Scientist: What is the starting design, and how does it sit on its target?

Colleague: It is a nanobody directed at a gammaproteobacterial (S)-ureidoglycine aminohydrolase cupin domain-containing protein, and it has no well-defined placement there. All the structures and changes in binding we discuss come from computation, not measurement.

Scientist: The target reads: MNQKLTVFRELDIQPVRDLPFFEEVLEGTPHTLTSKYYHDEQQGRISGEWEASVGAWRIDYKVWEFCHVLGGRCVIELEGCAPVTLAAGDTFIIEPGAKGKWTVLEDMKKNFVILLPAS

The starting nanobody reads: QVQLVQSGGGLVQAGGSLRLSCAASVRNFLSYEVGWYRQAPGKQRELVADIDLDGDKSYADSGKGRFTISRDNAKNTVYLQMNRLKPEDTAVYYCHAFDFHPHMSAAWGQGTQVTVSS

This is the structural model for those sequences.
């Protein structure tokens, strides 16, 4: 039977620590953990939870991402734009082509949806 | 910025084998989820094989039992071994690499033609 509903709390997965972090880190020693609960490889859709500790790093998005901040606080500063502070309860989208800096001010956690572009 | 360079491919008779390579210009390829896709003329691009963050491998039914994905982390290279090739395997093959947070980096290789003659 095809499963049409996926409930994340029913899945038993282990978070994956992101590597390599060293070359893009701008401040501190941030660590990340990613829990990929959903992946439709055919359609390029990914969803799960993500955590990061205090620090800052360069971003250069090649994907579409929706984020819902569950806790903590960050600042996203895209090139040529004013910085934006985001905290628990906030939702936002980052488009492919976004370049800038992600600063975590307080250990943060978010839900996410990623859409991988078609070639 | 990740850049992917593909090699391998070409013309082969049915029943033959080819090994595709996808080399990445990064310091550490371990965190990347890498997939091989193919696209025949007039058709949608379809997944062929994937190796995820945990090293788990998955294969589309079209190549199951004939295709093997593997990764050489020392060379930052992913391979697709294709055995017992059929004319319906004829397509342009693309590798795709995705590195999750914090980088959110993704790239496609340039594509390589695989042609299987009957």

Numbering runs sequentially along each chain, without an antibody scheme. The first substitution is H101→G, in the nanobody's CDR3, where no contacts can be assigned. Is it predicted to be harmful or helpful to the complex?

Colleague: Harmful. The variant has no reliable placement either, so contacts cannot explain it. The start remains our reference, the best design so far.

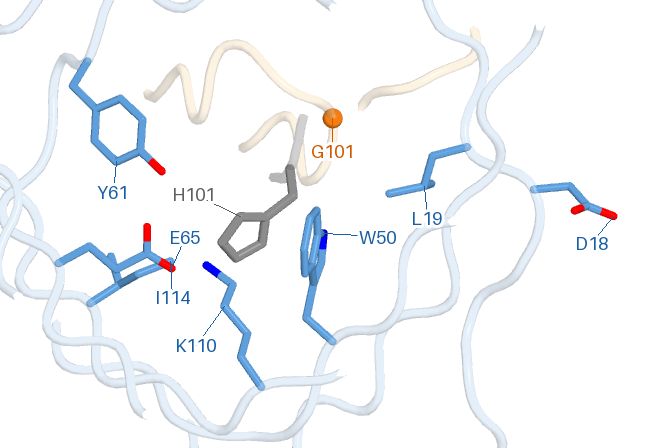
H101→G near target W50, E65 and K110, with the old side chain gray, the new one orange and target residues blue. Only one of the repeated predictions is pictured each time, with dashes for its possible hydrogen bonds; the text counts only contacts that most of the models share.

Scientist: S31→Y is in CDR1, also without known contacts. Is the expected effect on affinity positive, negative or null?

Colleague: Negative. The placement stays uncertain, leaving no structural explanation, and S31 is kept.

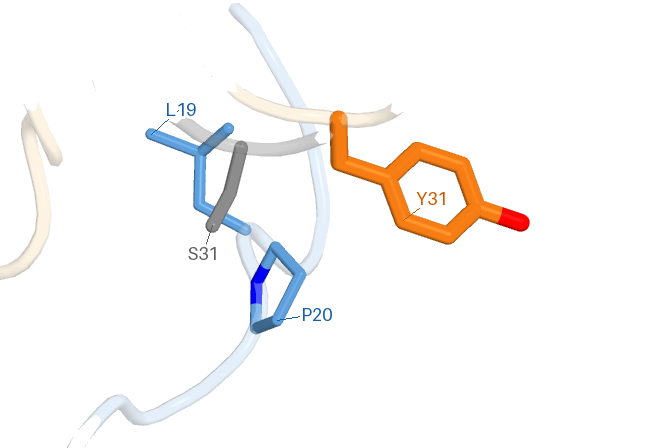
S31→Y with target L19 and P20.

Scientist: F100→I changes a CDR3 residue with no assignable partners. Is that a predicted gain, loss or neutral change?

Colleague: A large gain, and it becomes the reference. The nanobody now takes a defined position, with I100 against target I46, F112 and I114. A compact, branched side chain probably fits this hydrophobic patch better than a broad ring.

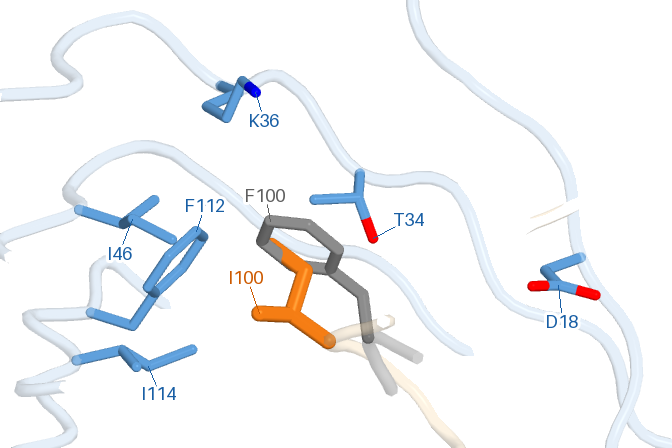
F100→I with target I46, F112 and I114.

Scientist: Next is M104→D in CDR3. The methionine lies against target Y61, V63, E65 and I114, with a backbone-to-backbone hydrogen bond to K62. Does the modelled complex benefit or suffer?

Colleague: It suffers badly and loses its defined placement. Aspartate likely gives up nonpolar contact while bringing a negative charge near target E65.

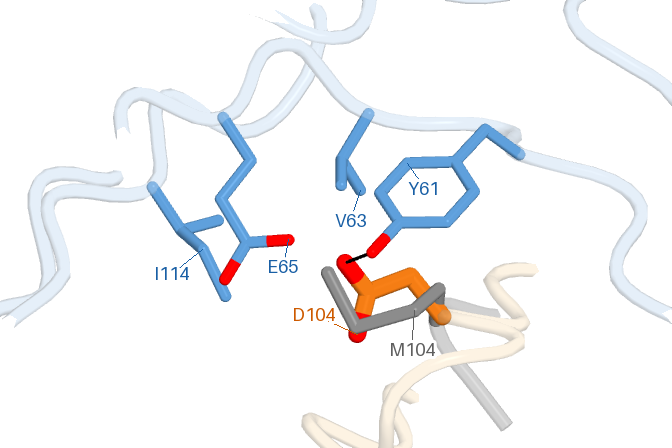
M104→D with target Y61, V63, E65 and I114.

Scientist: And H103→S? That CDR3 histidine hydrogen-bonds to the backbone of target L19 and rests on F21. Which way does predicted affinity move?

Colleague: Sharply down. Serine only grazes target I59, D60 and Y61. The nanobody's P102 trades target D18 and L19 for F22, and its R27 loses a salt bridge to target E23, although its E33 gains a hydrogen bond to target H39. The histidine seems to hold the loop in place, so it stays.

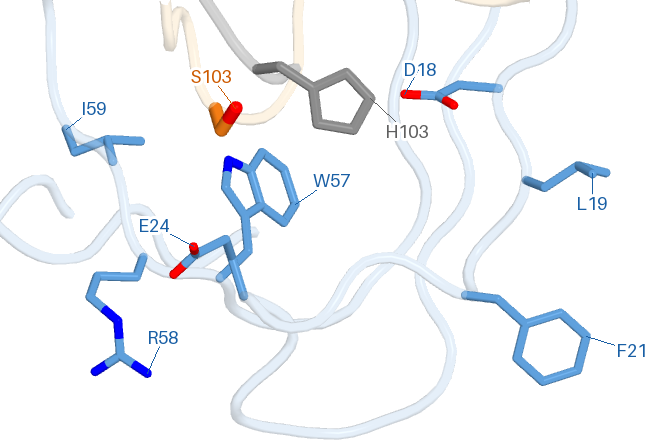
H103→S with target L19, F21 and I59.

Scientist: H101→G comes up again, now alongside I100. Here the histidine touches target W50, E65, K110 and F112, hydrogen-bonding to E65 and K110. How would you label the prediction?

Colleague: A large loss, with no dependable placement. Glycine removes a ring that offers both packing and hydrogen bonds, and may loosen the loop too.

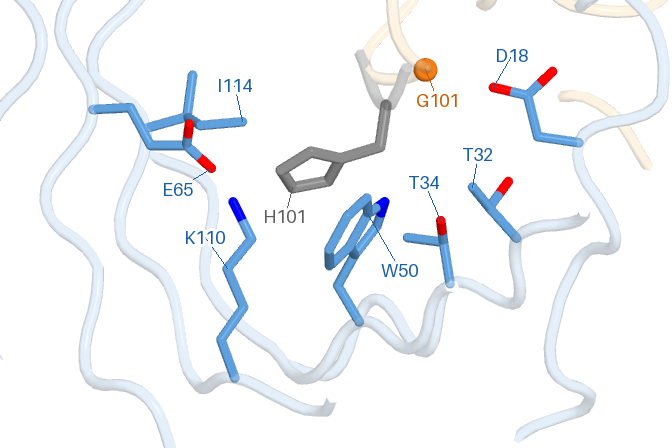
H101→G with target W50, E65 and K110.

Scientist: E33→Y replaces a CDR1 glutamate that forms a salt bridge with target K36 but sits near the like-charged E41. Is it expected to help or harm?

Colleague: To harm, greatly, and the placement becomes uncertain. Losing the salt bridge may outweigh any relief from repulsion.

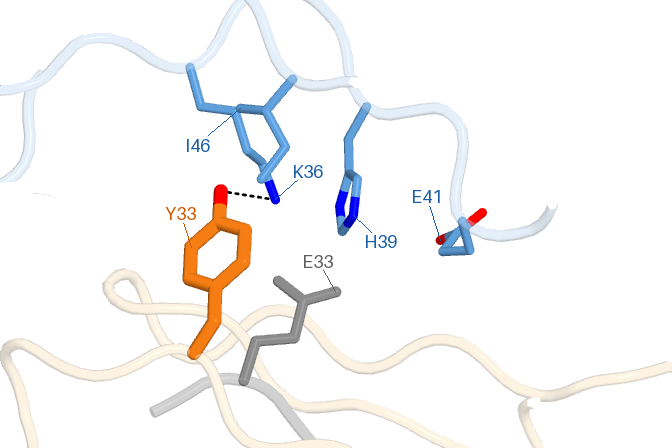
E33→Y with target K36, H39 and E41.

Scientist: F98→Y adds a hydroxyl to a CDR3 ring nestled against target H39, I46 and L116. Is the computed effect positive, negative or null?

Colleague: Negative, though milder than the previous step. Tyrosine keeps those contacts and adds hydrogen bonds to target K36 and H39, so the contacts alone don't explain it. Perhaps the bonds fail to repay stripping water from the hydroxyl. F98 stays.

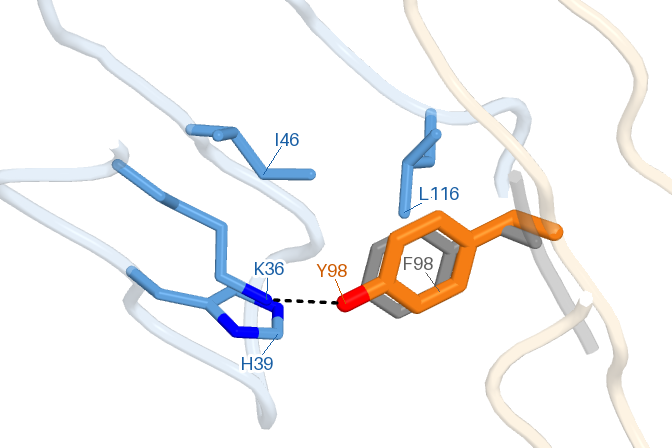
F98→Y with target K36, H39, I46 and L116.

Scientist: H103→W puts a larger ring where histidine meets target L19 and F21. Gain, loss or neutral in the predictions?

Colleague: A heavy loss, with no settled position. Since serine also fares poorly, this site appears to need histidine's particular size and hydrogen-bonding geometry.

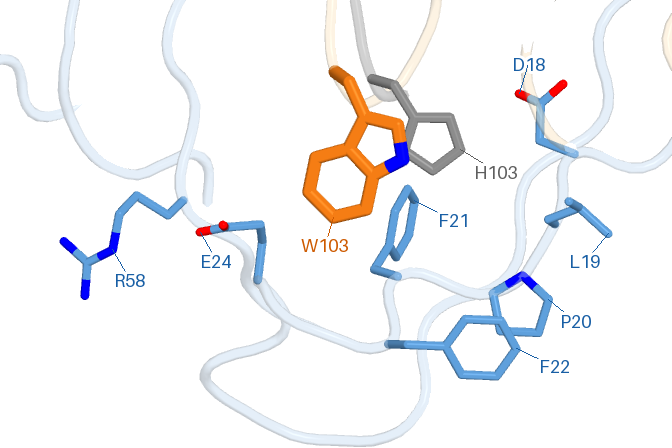
H103→W with target L19, P20 and F21.

Scientist: What about M104→F, at the methionine beside target Y61, V63, E65 and I114? Is that predicted to be harmful or helpful?

Colleague: Very harmful, and the placement is no longer trustworthy. Hydrophobicity alone seems insufficient. Methionine is both nonpolar and flexible, a combination neither phenylalanine nor aspartate offers.

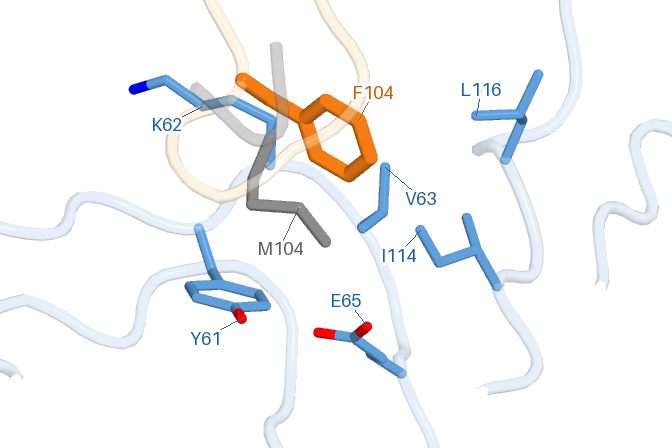
M104→F with target Y61, V63, E65 and I114.

Scientist: E33→D keeps the charge that pairs with target K36, near E41, but shortens the side chain. What is the expected effect on affinity?

Colleague: Strongly negative, again without a clear placement. Taken with tyrosine, this suggests the salt bridge needs both glutamate's charge and its reach.

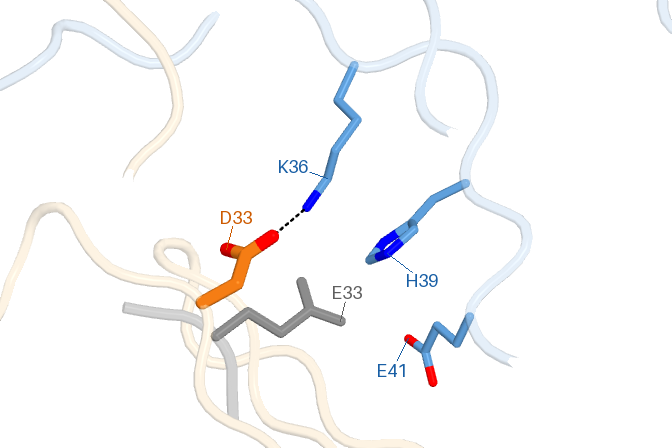
E33→D with target K36, H39 and E41.

Scientist: H101→E puts an acid where histidine contacts target W50, F112, E65 and K110. Is that a modelled gain, loss or neither?

Colleague: A large loss, and the complex becomes ill-defined. Glutamate could pair with K110, but would probably repel E65 and, like glycine, has no ring for the aromatic neighbors.

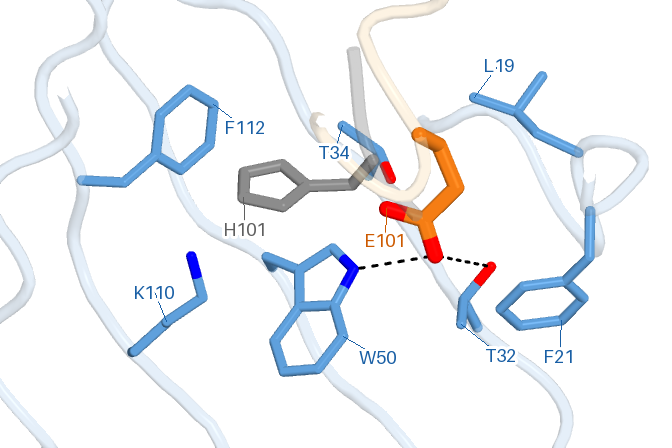
H101→E with target W50, K110 and F112.

Scientist: L53→S is in CDR2, where the leucine just brushes target V16. Does it help or harm the predicted complex?

Colleague: It helps greatly, and joins I100 in the new reference. Serine makes no lasting target contact. Elsewhere, the nanobody's framework residues R45 and W108 gain hydrogen bonds to the backbone of target A118, while R45 loses one to S119. Removing a little-used hydrophobic side chain may let the nanobody settle differently, but the local contacts don't account for the size of the effect.

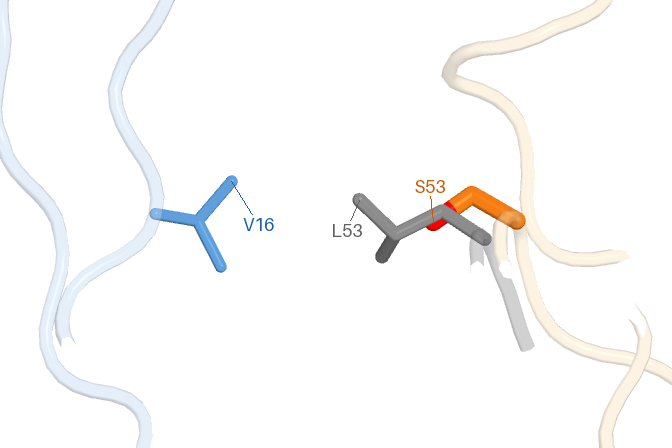
L53→S with target V16.

Scientist: On that reference, F98→S removes the ring lying against target H39, I46 and L116. Is the computed effect positive, negative or null?

Colleague: Steeply negative, with no reliable placement. Tyrosine's smaller penalty suggests that the ring matters most here, and is best left without a polar tip.

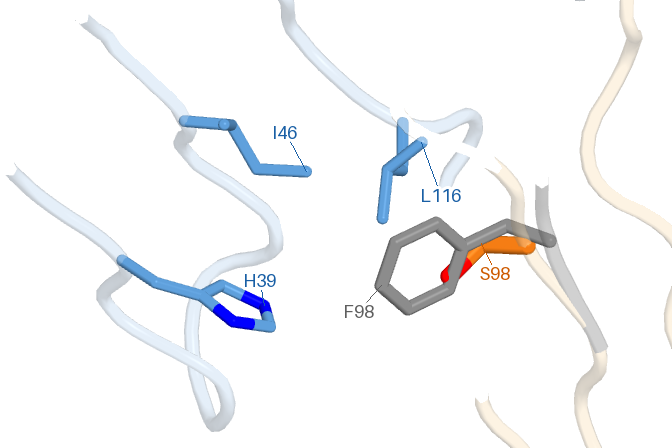
F98→S, laid onto the earlier design's pose, with target H39, I46 and L116.

Scientist: A106→F enlarges a CDR3 alanine that touches target P117. Predicted gain, loss or neutral?

Colleague: A large loss. Phenylalanine keeps P117 and reaches target K62 and V63, but the nanobody's H96 loses contact with target L116. The added bulk may displace neighboring packing, so alanine stays.

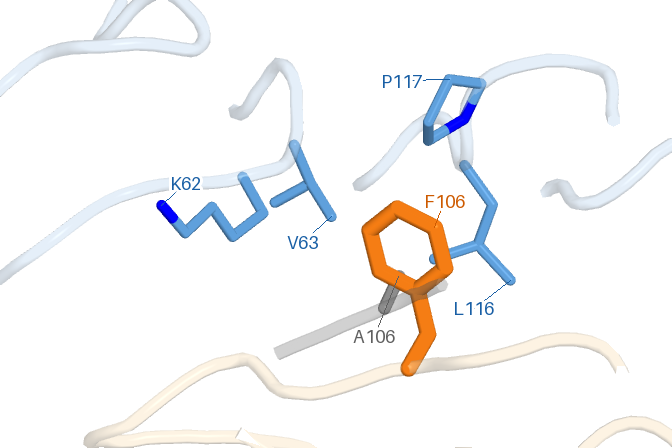
A106→F with target K62, V63, L116 and P117.

Scientist: M104→D returns, now with S53 present. Methionine still meets target Y61, V63, E65 and I114, and bonds to K62 through the backbone. Is the change expected to be harmful or helpful?

Colleague: Severely harmful, and the placement again becomes uncertain. A short, charged side chain seems no better suited to this largely nonpolar site than before.

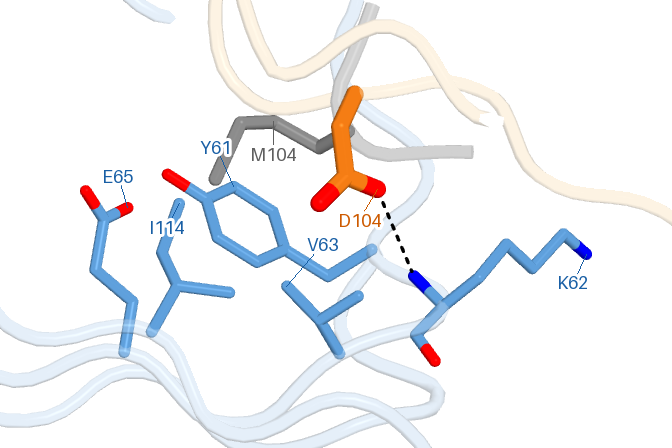
M104→D with target Y61, K62, V63, E65 and I114.

Scientist: Which design comes out best overall?

Colleague: The one carrying F100→I + L53→S. It is predicted to bind far better than the start, with a well-defined interface.

Its sequence is: QVQLVQSGGGLVQAGGSLRLSCAASVRNFLSYEVGWYRQAPGKQRELVADIDSDGDKSYADSGKGRFTISRDNAKNTVYLQMNRLKPEDTAVYYCHAFDIHPHMSAAWGQGTQVTVSS

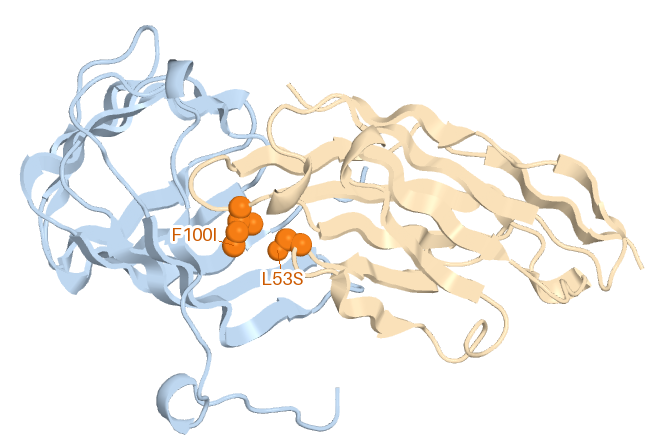
The whole final complex, with the target pale blue, the nanobody pale orange and the side chains that differ from the start as orange spheres.

Scientist: So what does this target want from a binder?

Colleague: The predictions favor a closely fitted CDR3. That means phenylalanine at 98 against target H39, I46 and L116, compact isoleucine at 100 against target I46 and I114, and flexible methionine at 104 by target Y61 and V63. Histidines suit 101, hydrogen-bonding to target E65 and K110, and 103, bonding to the target's L19 backbone. Outside that loop, they favor glutamate at 33 to reach target K36, and small, polar serine over leucine at 53.

The modelled interface also uses the nanobody's P102, its R27 salt bridges to target E23 and E24, and framework bonds from Y37, R45, L47 and W108, though no substitution tests these.

The predictions argue against acids at 101 or 104, larger rings at 103, 104 or 106, shortening or neutralizing 33, and stripping 98, 101 or 103 down to a small residue. Extra contacts are no guarantee either, since tyrosine at 98 and phenylalanine at 106 both add some yet weaken predicted binding.